The target is Rap1a immunity protein domain-containing protein.

Target sequence: MMIKKAMLIGAIGLLGAQEAQANFYTGNQLFAWGESLMRVRENRIMGSDISDANMYYGYVSGVYDLGSGVLFCASNQLNLNQISDVVYQYLKQNPKRRAENASDLAVDALSEAFPCKK

Starting minibinder sequence: MTAKEIKELLTQLFQHFMQNMAKALKKKAKDNGIDKEEYRKIVGIAAHLYIQFYPKFFQFLKKLA

Predicted starting complex, target first:
């Protein structure tokens, strides 16, 4: 069935685009999106801050949704703003690490705040 | 329902959809015996996927008058 193979090739293409690592985000990019969120909250919106704040929420939500219960252990349903703040403060307090991979920094931030027991 | 209430409901439905997709990905990773170091890479890929949906969803909400 040609349709099943085309759908599989499309799914592999999506994964293949993810393997193009030259466009992976660093902590610098995630922090810049987080700075946009802070400006939106403080009613100091400029440029693409609204869109960039939503990039921040999306990125952090993805790390949290996939990492929770595996890489870090939050006991309750934290809201998006709480997890966003944990990641933002970590990036703000660790400027020397911002050139590192964004997802690793977000995981490390959440793992430090919400360690899994034994 | 007010427009604010509709937007809140749509946001909850969107987040529920994204979380169910994440749950399915977690189950597939667990079933395939992926260790924590490899799983960190999957988390990064998932975060990249999430940013394809989140800004577009909130852009659509803004267009709902």
């Amino acid at each position: 069935m040609m349709i099943k193979k085309a759908m599989l090739i499309g799914a592999i293409g999506l994964l293949g685009a993810q393997e193009a690592q030259a466009n992976f985000y660093t902590g610098n990019q995630l922090f810049a999106w987080g700075e946009s969120l802070m400006r939106v909250r403080e009613n100091r919106i400029m440029g693409s801050d609204i869109s960039d704040a939503n990039m921040y929420y999306g990125y952090v939500s993805g790390v949290y949704d996939l990492g929770s219960g595996v890489l870090f252990c939050a006991s309750n349903q934290l809201n998006l703003n709480q997890i966003s703040d944990v990641v933002y403060q970590y990036l703000k307090q660790n400027p020397k690490r911002r050139a590192e991979n964004a997802s690793d920094l977000a995981v490390d931030a959440l793992s430090e705040a919400f360690p899994c027991k034994k | 329902m007010t427009a604010k209430e509709i937007k809140e409901l749509l946001t909850q439905l969107f987040q529920h959809f994204m979380q169910n997709m994440a749950k399915a990905l977690k189950k597939k990773a667990k079933d395939n015996g992926i260790d924590k170091e490899e799983y960190r890479k999957i988390v990064g890929i998932a975060a990249h996927l999430y940013i394809q949906f989140y800004p577009k969803f909130f852009q659509f909400l803004k267009k709902l008058a």

Every structure and binding outcome described here is a computational prediction, not a measurement.

The first candidate, H48->Q + I51->A, is predicted to strengthen binding. Both mutations are on the binder's second helix. Like the histidine before it, Q48 rests against the target's Y25, but its amide also hydrogen-bonds to the backbone of F24. I51 spread across the target's Y25, M55, G58 and Y59, whereas alanine keeps only Y59. The gain could come from the new bond, an easier fit at position 51, or both. This candidate becomes the baseline.

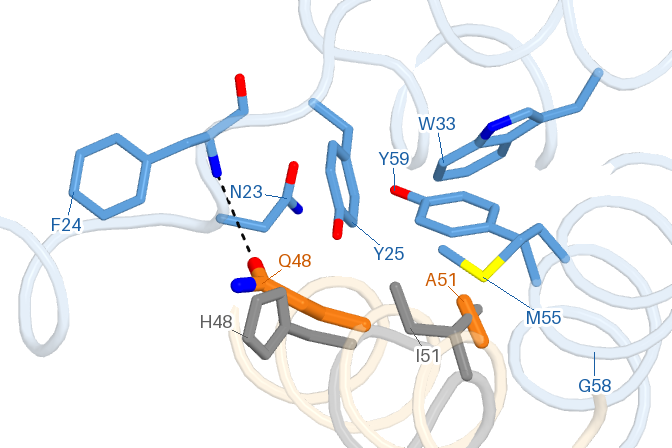
I51->A and H48->Q near the target's F24, Y25, M55 and Y59, with old side chains in gray, new ones in orange and target residues in blue. Throughout, dashed lines are the polar contacts of just the one model drawn; the discussion ignores those that don't recur across predictions.

With A24->E + I45->A, computed binding holds steady. Binder position 24, on the first helix, makes no lasting contact as either residue. I45 had none either, and its replacement only grazes the target's A22 and N23. Neither site seems to contribute much, and the baseline stays.

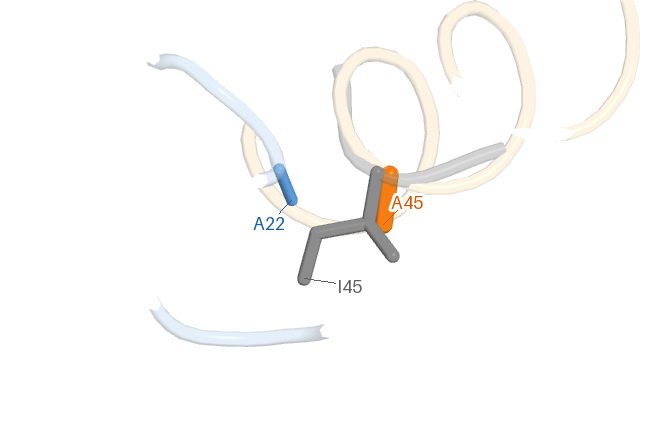
I45->A beside the target's A22.

Y50->N + A51->W is predicted to weaken binding sharply. The binder's Y50 lay along the target helix at G58, S61, G62 and D65, hydrogen-bonding to D65. Glycines have no side chain, so they leave a flat surface that suits an aromatic ring. Asparagine keeps none of this, W51 loses alanine's contact with the target's Y59, and the binder settles in a different position. Either the missing ring or the bulky tryptophan could be responsible, and both are discarded.

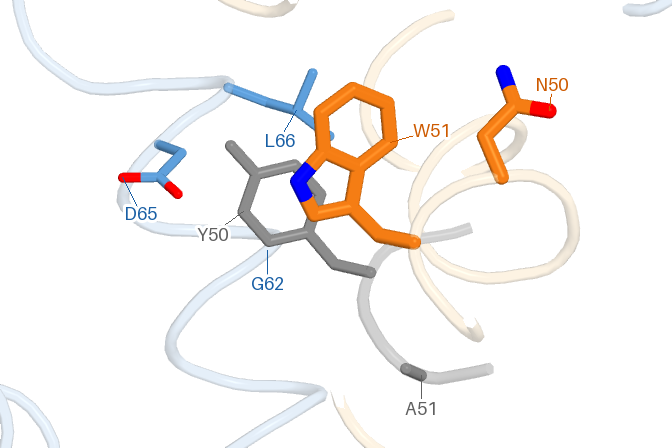
Y50->N and A51->W, with the old binder laid onto the new pose, near the target's G62, D65 and L66.

Computed binding also drops steeply for R40->W + F58->L. R40, on the binder's second helix, formed salt bridges with the target's D104 and D108 and a hydrogen bond to the D104 backbone. Tryptophan still touches L71, D104 and V107, but has no charge to offer the aspartates. Since binder L58 makes somewhat firmer contact with the target's N54 than F58 did, the lost arginine is the likelier cause.

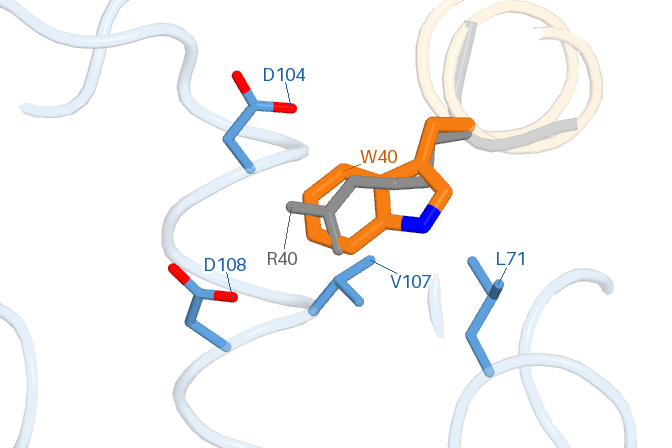
R40->W among the target's L71, D104, V107 and D108.

K26->L + R40->Y is predicted to diminish binding. K26 reached from the binder's first helix to hydrogen-bond with the backbone of the target's D65 and S68. A leucine side chain cannot do that, and it only brushes L66. Y40 retains just the target's L71, giving up the salt bridges. Two polar anchors disappear together, so their costs cannot be separated, and the baseline keeps both.

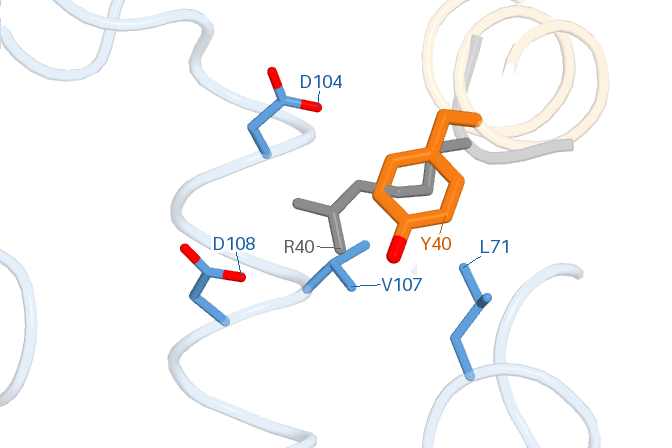
R40->Y with the target's L71, D104, V107 and D108.

For Q19->K + A22->Q, computed binding goes down a long way. On the binder's first helix, position 19 loses a faint contact with the target's D65, while Q22 keeps alanine's contact with D65 and adds a hydrogen bond. Farther off, the binder's Y54 lets go of the target's Y57 and S61. Perhaps the longer side chain at 22 disturbs how the helices sit, at a cost the new bond cannot repay.

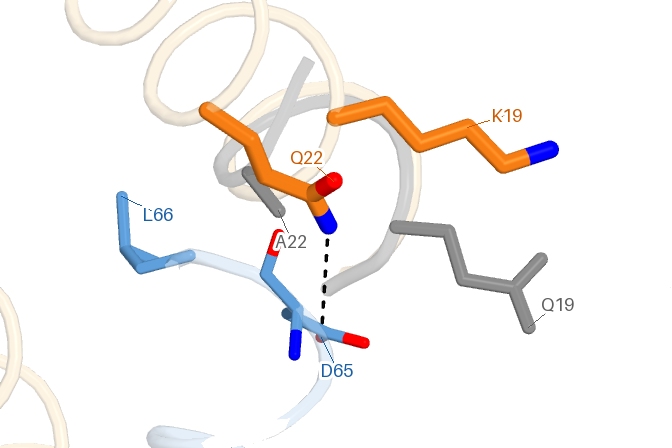
A22->Q and Q19->K near the target's D65 and L66.

M18->K + A51->L is predicted to weaken binding substantially. Locally, both mutations look attractive: K18 turns methionine's marginal contact with the target's D65 into a salt bridge, and L51 reaches the target's Y25, W33, M55, G58 and Y59. However, the binder's Y50 loses G58 and its hydrogen bond to D65, and Y54 loses S61. The branched leucine may push these tyrosines out of place, though the lysine could also compete for D65. The pair is dropped.

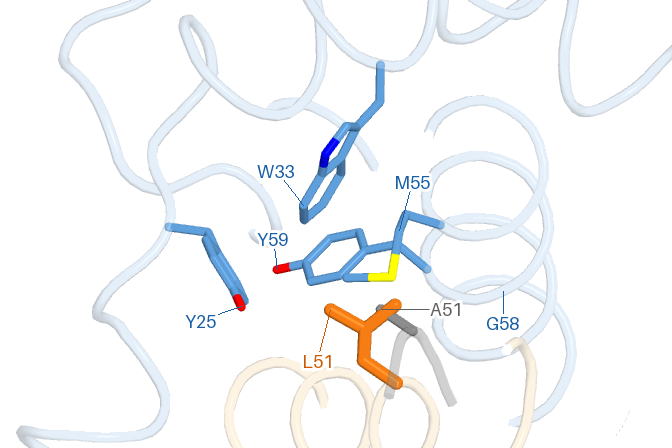
A51->L among the target's Y25, W33, M55, G58 and Y59.

M18->R + G44->S is predicted to boost binding. R18 forms a salt bridge with the target's D65, which methionine scarcely reached. On the second helix, G44 only skimmed the target's Y59 and S103, and serine's short hydroxyl now hydrogen-bonds to S103. The binder's A51, Y54 and P55 also pick up the target's M55, N54 and S51, respectively, although R40 gives up L71 and its backbone bond. Both new residues supply plausible polar partners, and they go forward together as the new baseline.

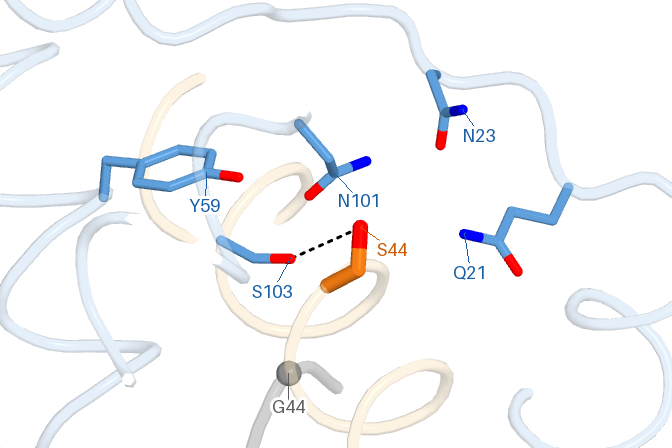
G44->S near the target's Y59, N101 and S103.

Computed binding falls heavily with V43->A + A47->D. These sites lie a turn apart on the binder's second helix, where V43 met the target's hydrophobic V63 and L66, and A47 met Y59. Alanine at 43 hardly reaches L66. D47 hydrogen-bonds to the target's S103 and the V63 backbone, but the binder moves and S44 loses its own bond to S103. Removing hydrophobic bulk while putting a charge in this largely nonpolar patch is probably a poor trade.

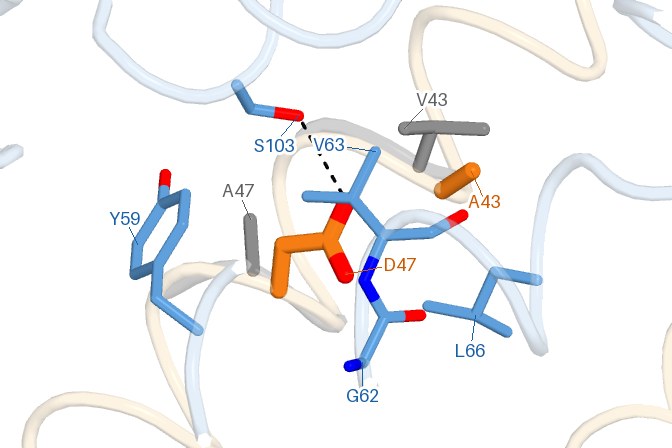
A47->D and V43->A, with the old binder laid onto the new pose, near the target's Y59, V63, L66 and S103.

At the same sites, V43->E + A47->V is predicted to diminish binding greatly. E43 gives up the target's V63, touches L66 and L71, and hydrogen-bonds to S103. V47 adds the target's G62 and V63 to Y59. Again the binder is displaced, losing the S44 hydrogen bond and the contact between its L25 and the target's L66. There may be little room for more than alanine at 47, and the charge at 43 may add to the trouble. The baseline is unchanged.

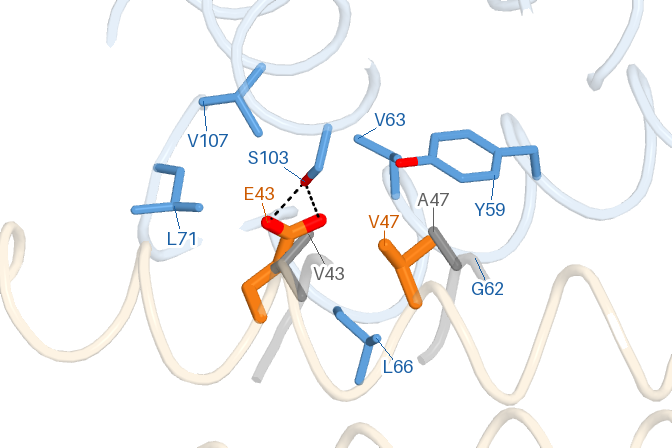
V43->E and A47->V among the target's Y59, G62, V63, L66 and S103.

F17->A + L49->I leaves predicted binding about where it was. Binder position 17 has no stable contact with the target before or after, and position 49 loses only a glancing touch with the target's L14. Both appear peripheral to the interface, and neither mutation is kept.

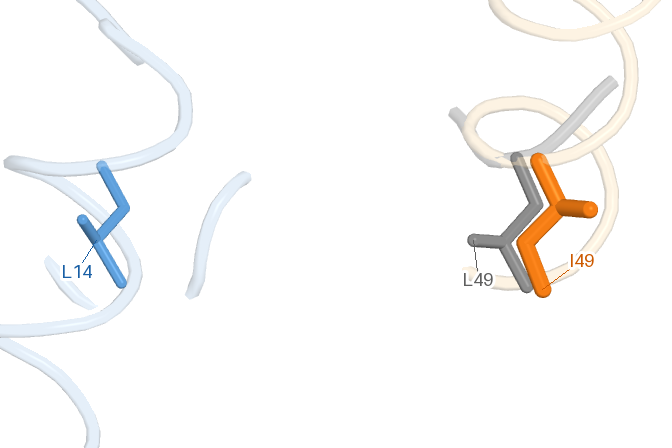
L49->I beside the target's L14.

With V43->E + S44->L, computed binding goes down. This time E43 retains the target's V63 and L66 while adding L71 and a hydrogen bond to S103. L44 leans against the target's F24 and S103 but cannot make serine's hydrogen bond. The contacts alone do not explain the decline well, though the cost of pulling a glutamate out of water into hydrophobic surroundings would fit both candidates that carry it.

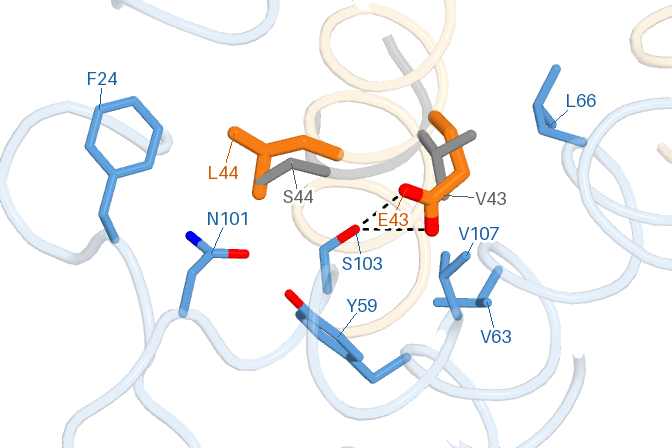
V43->E and S44->L near the target's F24, V63, L66 and S103.

N32->H + Q52->L makes no real difference to computed binding. Position 32, on the binder's first helix, stays clear of the target. At 52, leucine only skirts the target's Y25 and M55, just as glutamine did, so its hydrophobicity probably has little to work with. The baseline stands.

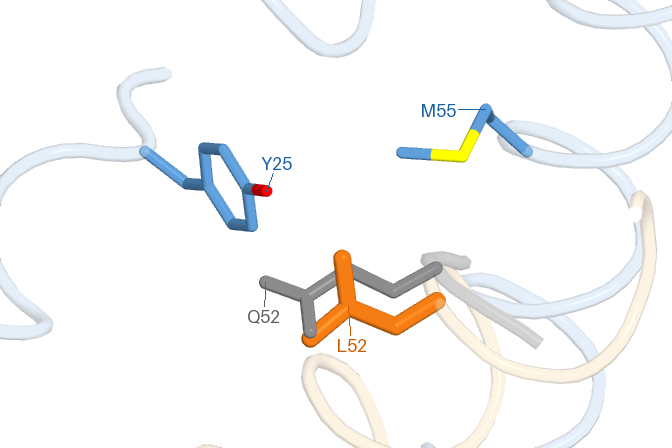
Q52->L near the target's Y25 and M55.

R18->I + R40->F is predicted to weaken binding severely. I18 is left with a faint touch on the target's D65. F40 lies against the target's L71, S103, D104 and V107, but the salt bridges from both arginines are gone. Every candidate with an aromatic at 40 has now lost ground, each alongside another mutation, which suggests that ring contacts cannot replace a positive charge here.

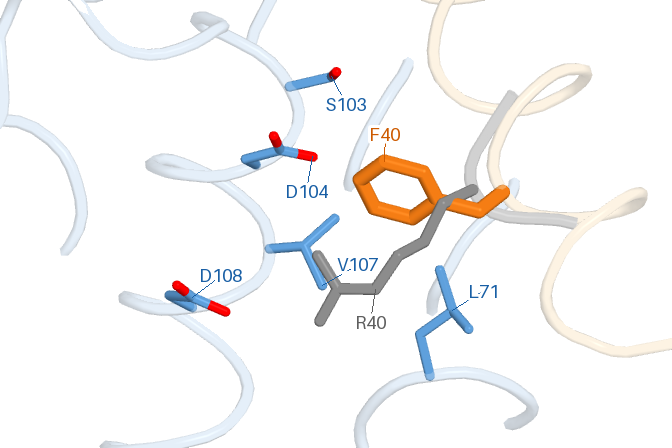
R40->F among the target's L71, S103, D104, V107 and D108.

Computed binding declines for A22->H + E38->D. Binder position 38 does not engage the target with either acid. H22 keeps alanine's contact with the target's D65 and extends to L66, so no lost contact accounts for the result. Together with the earlier glutamine, it hints that 22 prefers a small residue, although aspartate at 38 could also make the binder's helix less stable.

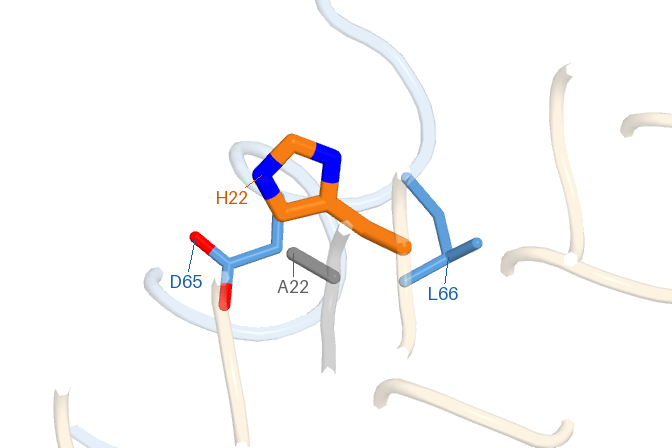
A22->H beside the target's D65 and L66.

S44->E + A51->Q is predicted to leave binding essentially unchanged. E44 trades the hydrogen bond to the target's S103 for one to N101, while resting against F24 and S103. Q51 meets the same target residues as alanine does in this baseline: W33, M55 and Y59. Position 51 can evidently hold something larger than alanine, at least in this pairing, perhaps because glutamine is slender and flexible. With no gain, S44 and A51 remain.

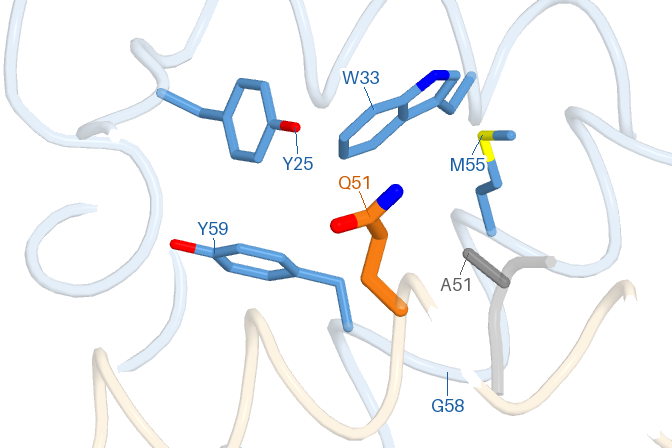
A51->Q among the target's Y25, W33, M55 and Y59.

For G33->Y + A46->L, computed binding stays level. Position 33 is in the loop between the binder's helices and finds no target partner as either residue. L46 touches the target's L66, as alanine already did, so the extra bulk seems tolerated without being useful. Neither mutation is carried forward.

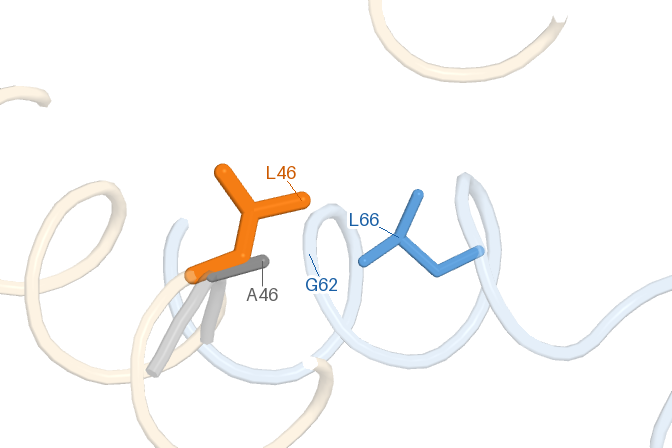
A46->L near the target's G62 and L66.

L25->W + Y54->E is predicted to diminish binding by a wide margin. The binder's L25 sat against the target's L66, which tryptophan hardly touches despite its size. The binder's Y54 covered the target's N54, Y57, G58 and S61 and hydrogen-bonded to S61, whereas glutamate keeps only G58. Nearby, binder residues A51 and P55 lose contacts too. The missing ring likely matters, though the poor fit at 25 may share the blame.

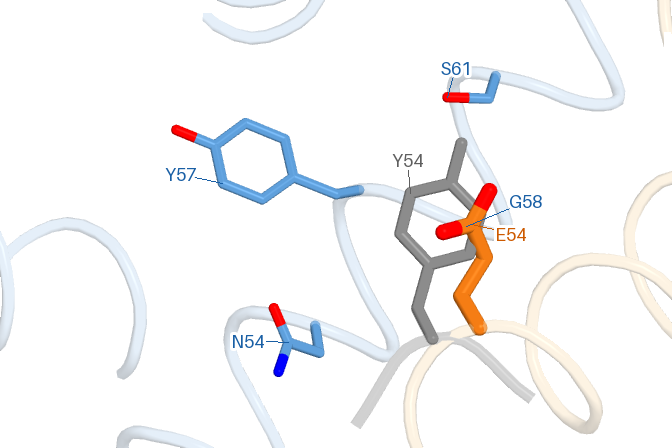
Y54->E with the target's N54, Y57, G58 and S61.

Y39->F + L49->H has little effect on predicted binding. Without the hydroxyl, binder position 39 loses its hydrogen bond to the backbone of the target's L66, but the ring still nestles against L66, V70 and L71. H49 loses leucine's slight contact with the target's L14. The ring at 39 therefore seems more important than its hydroxyl, and the baseline is retained.

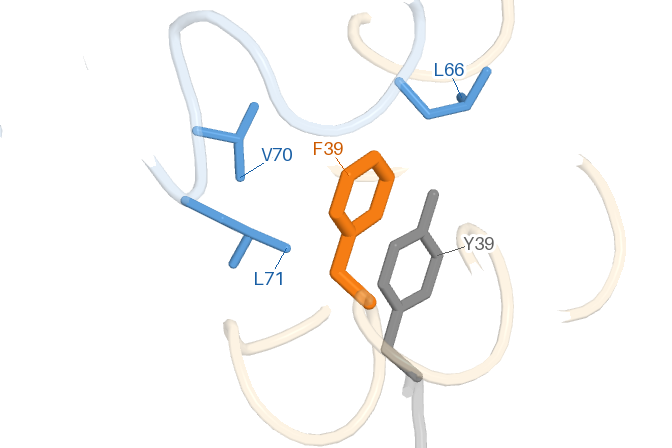
Y39->F against the target's L66, V70 and L71.

The best design overall carries M18->R + G44->S + H48->Q + I51->A. It is predicted to bind much more strongly than the starting design, with a confidently modelled interface.

Final sequence: MTAKEIKELLTQLFQHFRQNMAKALKKKAKDNGIDKEEYRKIVSIAAQLYAQFYPKFFQFLKKLA

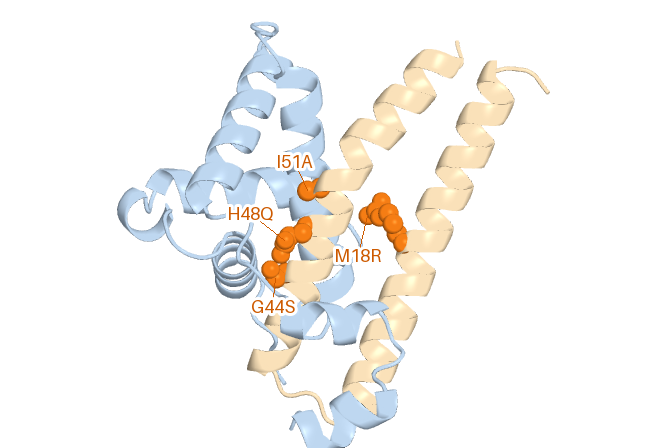
The whole final complex, with the target in pale blue, the binder in pale orange and side chains that differ from the start as orange spheres.

The predictions favor a binder that combines close helix-to-helix contact with positive charges facing the target's aspartates. Binder R40 pairs with the target's D104 and D108, R18 pairs with D65, and K26 bonds to the backbone at D65 and S68. Tyrosines at binder positions 50 and 54 cover the glycine-containing stretch of target helix from N54 to D65. Around the target's L66, the models favor hydrophobic L25 and V43, plus an aromatic ring at 39.

Alanine is the best-supported choice at binder positions 22, 47 and 51, although 51 also tolerates glutamine. Polar side chains suit 44 and 48, near the target's S103 and F24. Because the mutations came in pairs, these preferences are inferences. The predictions argue against swapping the charged anchors for hydrophobic residues, removing the rings at 50 and 54, placing acids at 43 or 47, and crowding 22, 47 or 51 just to gain contacts.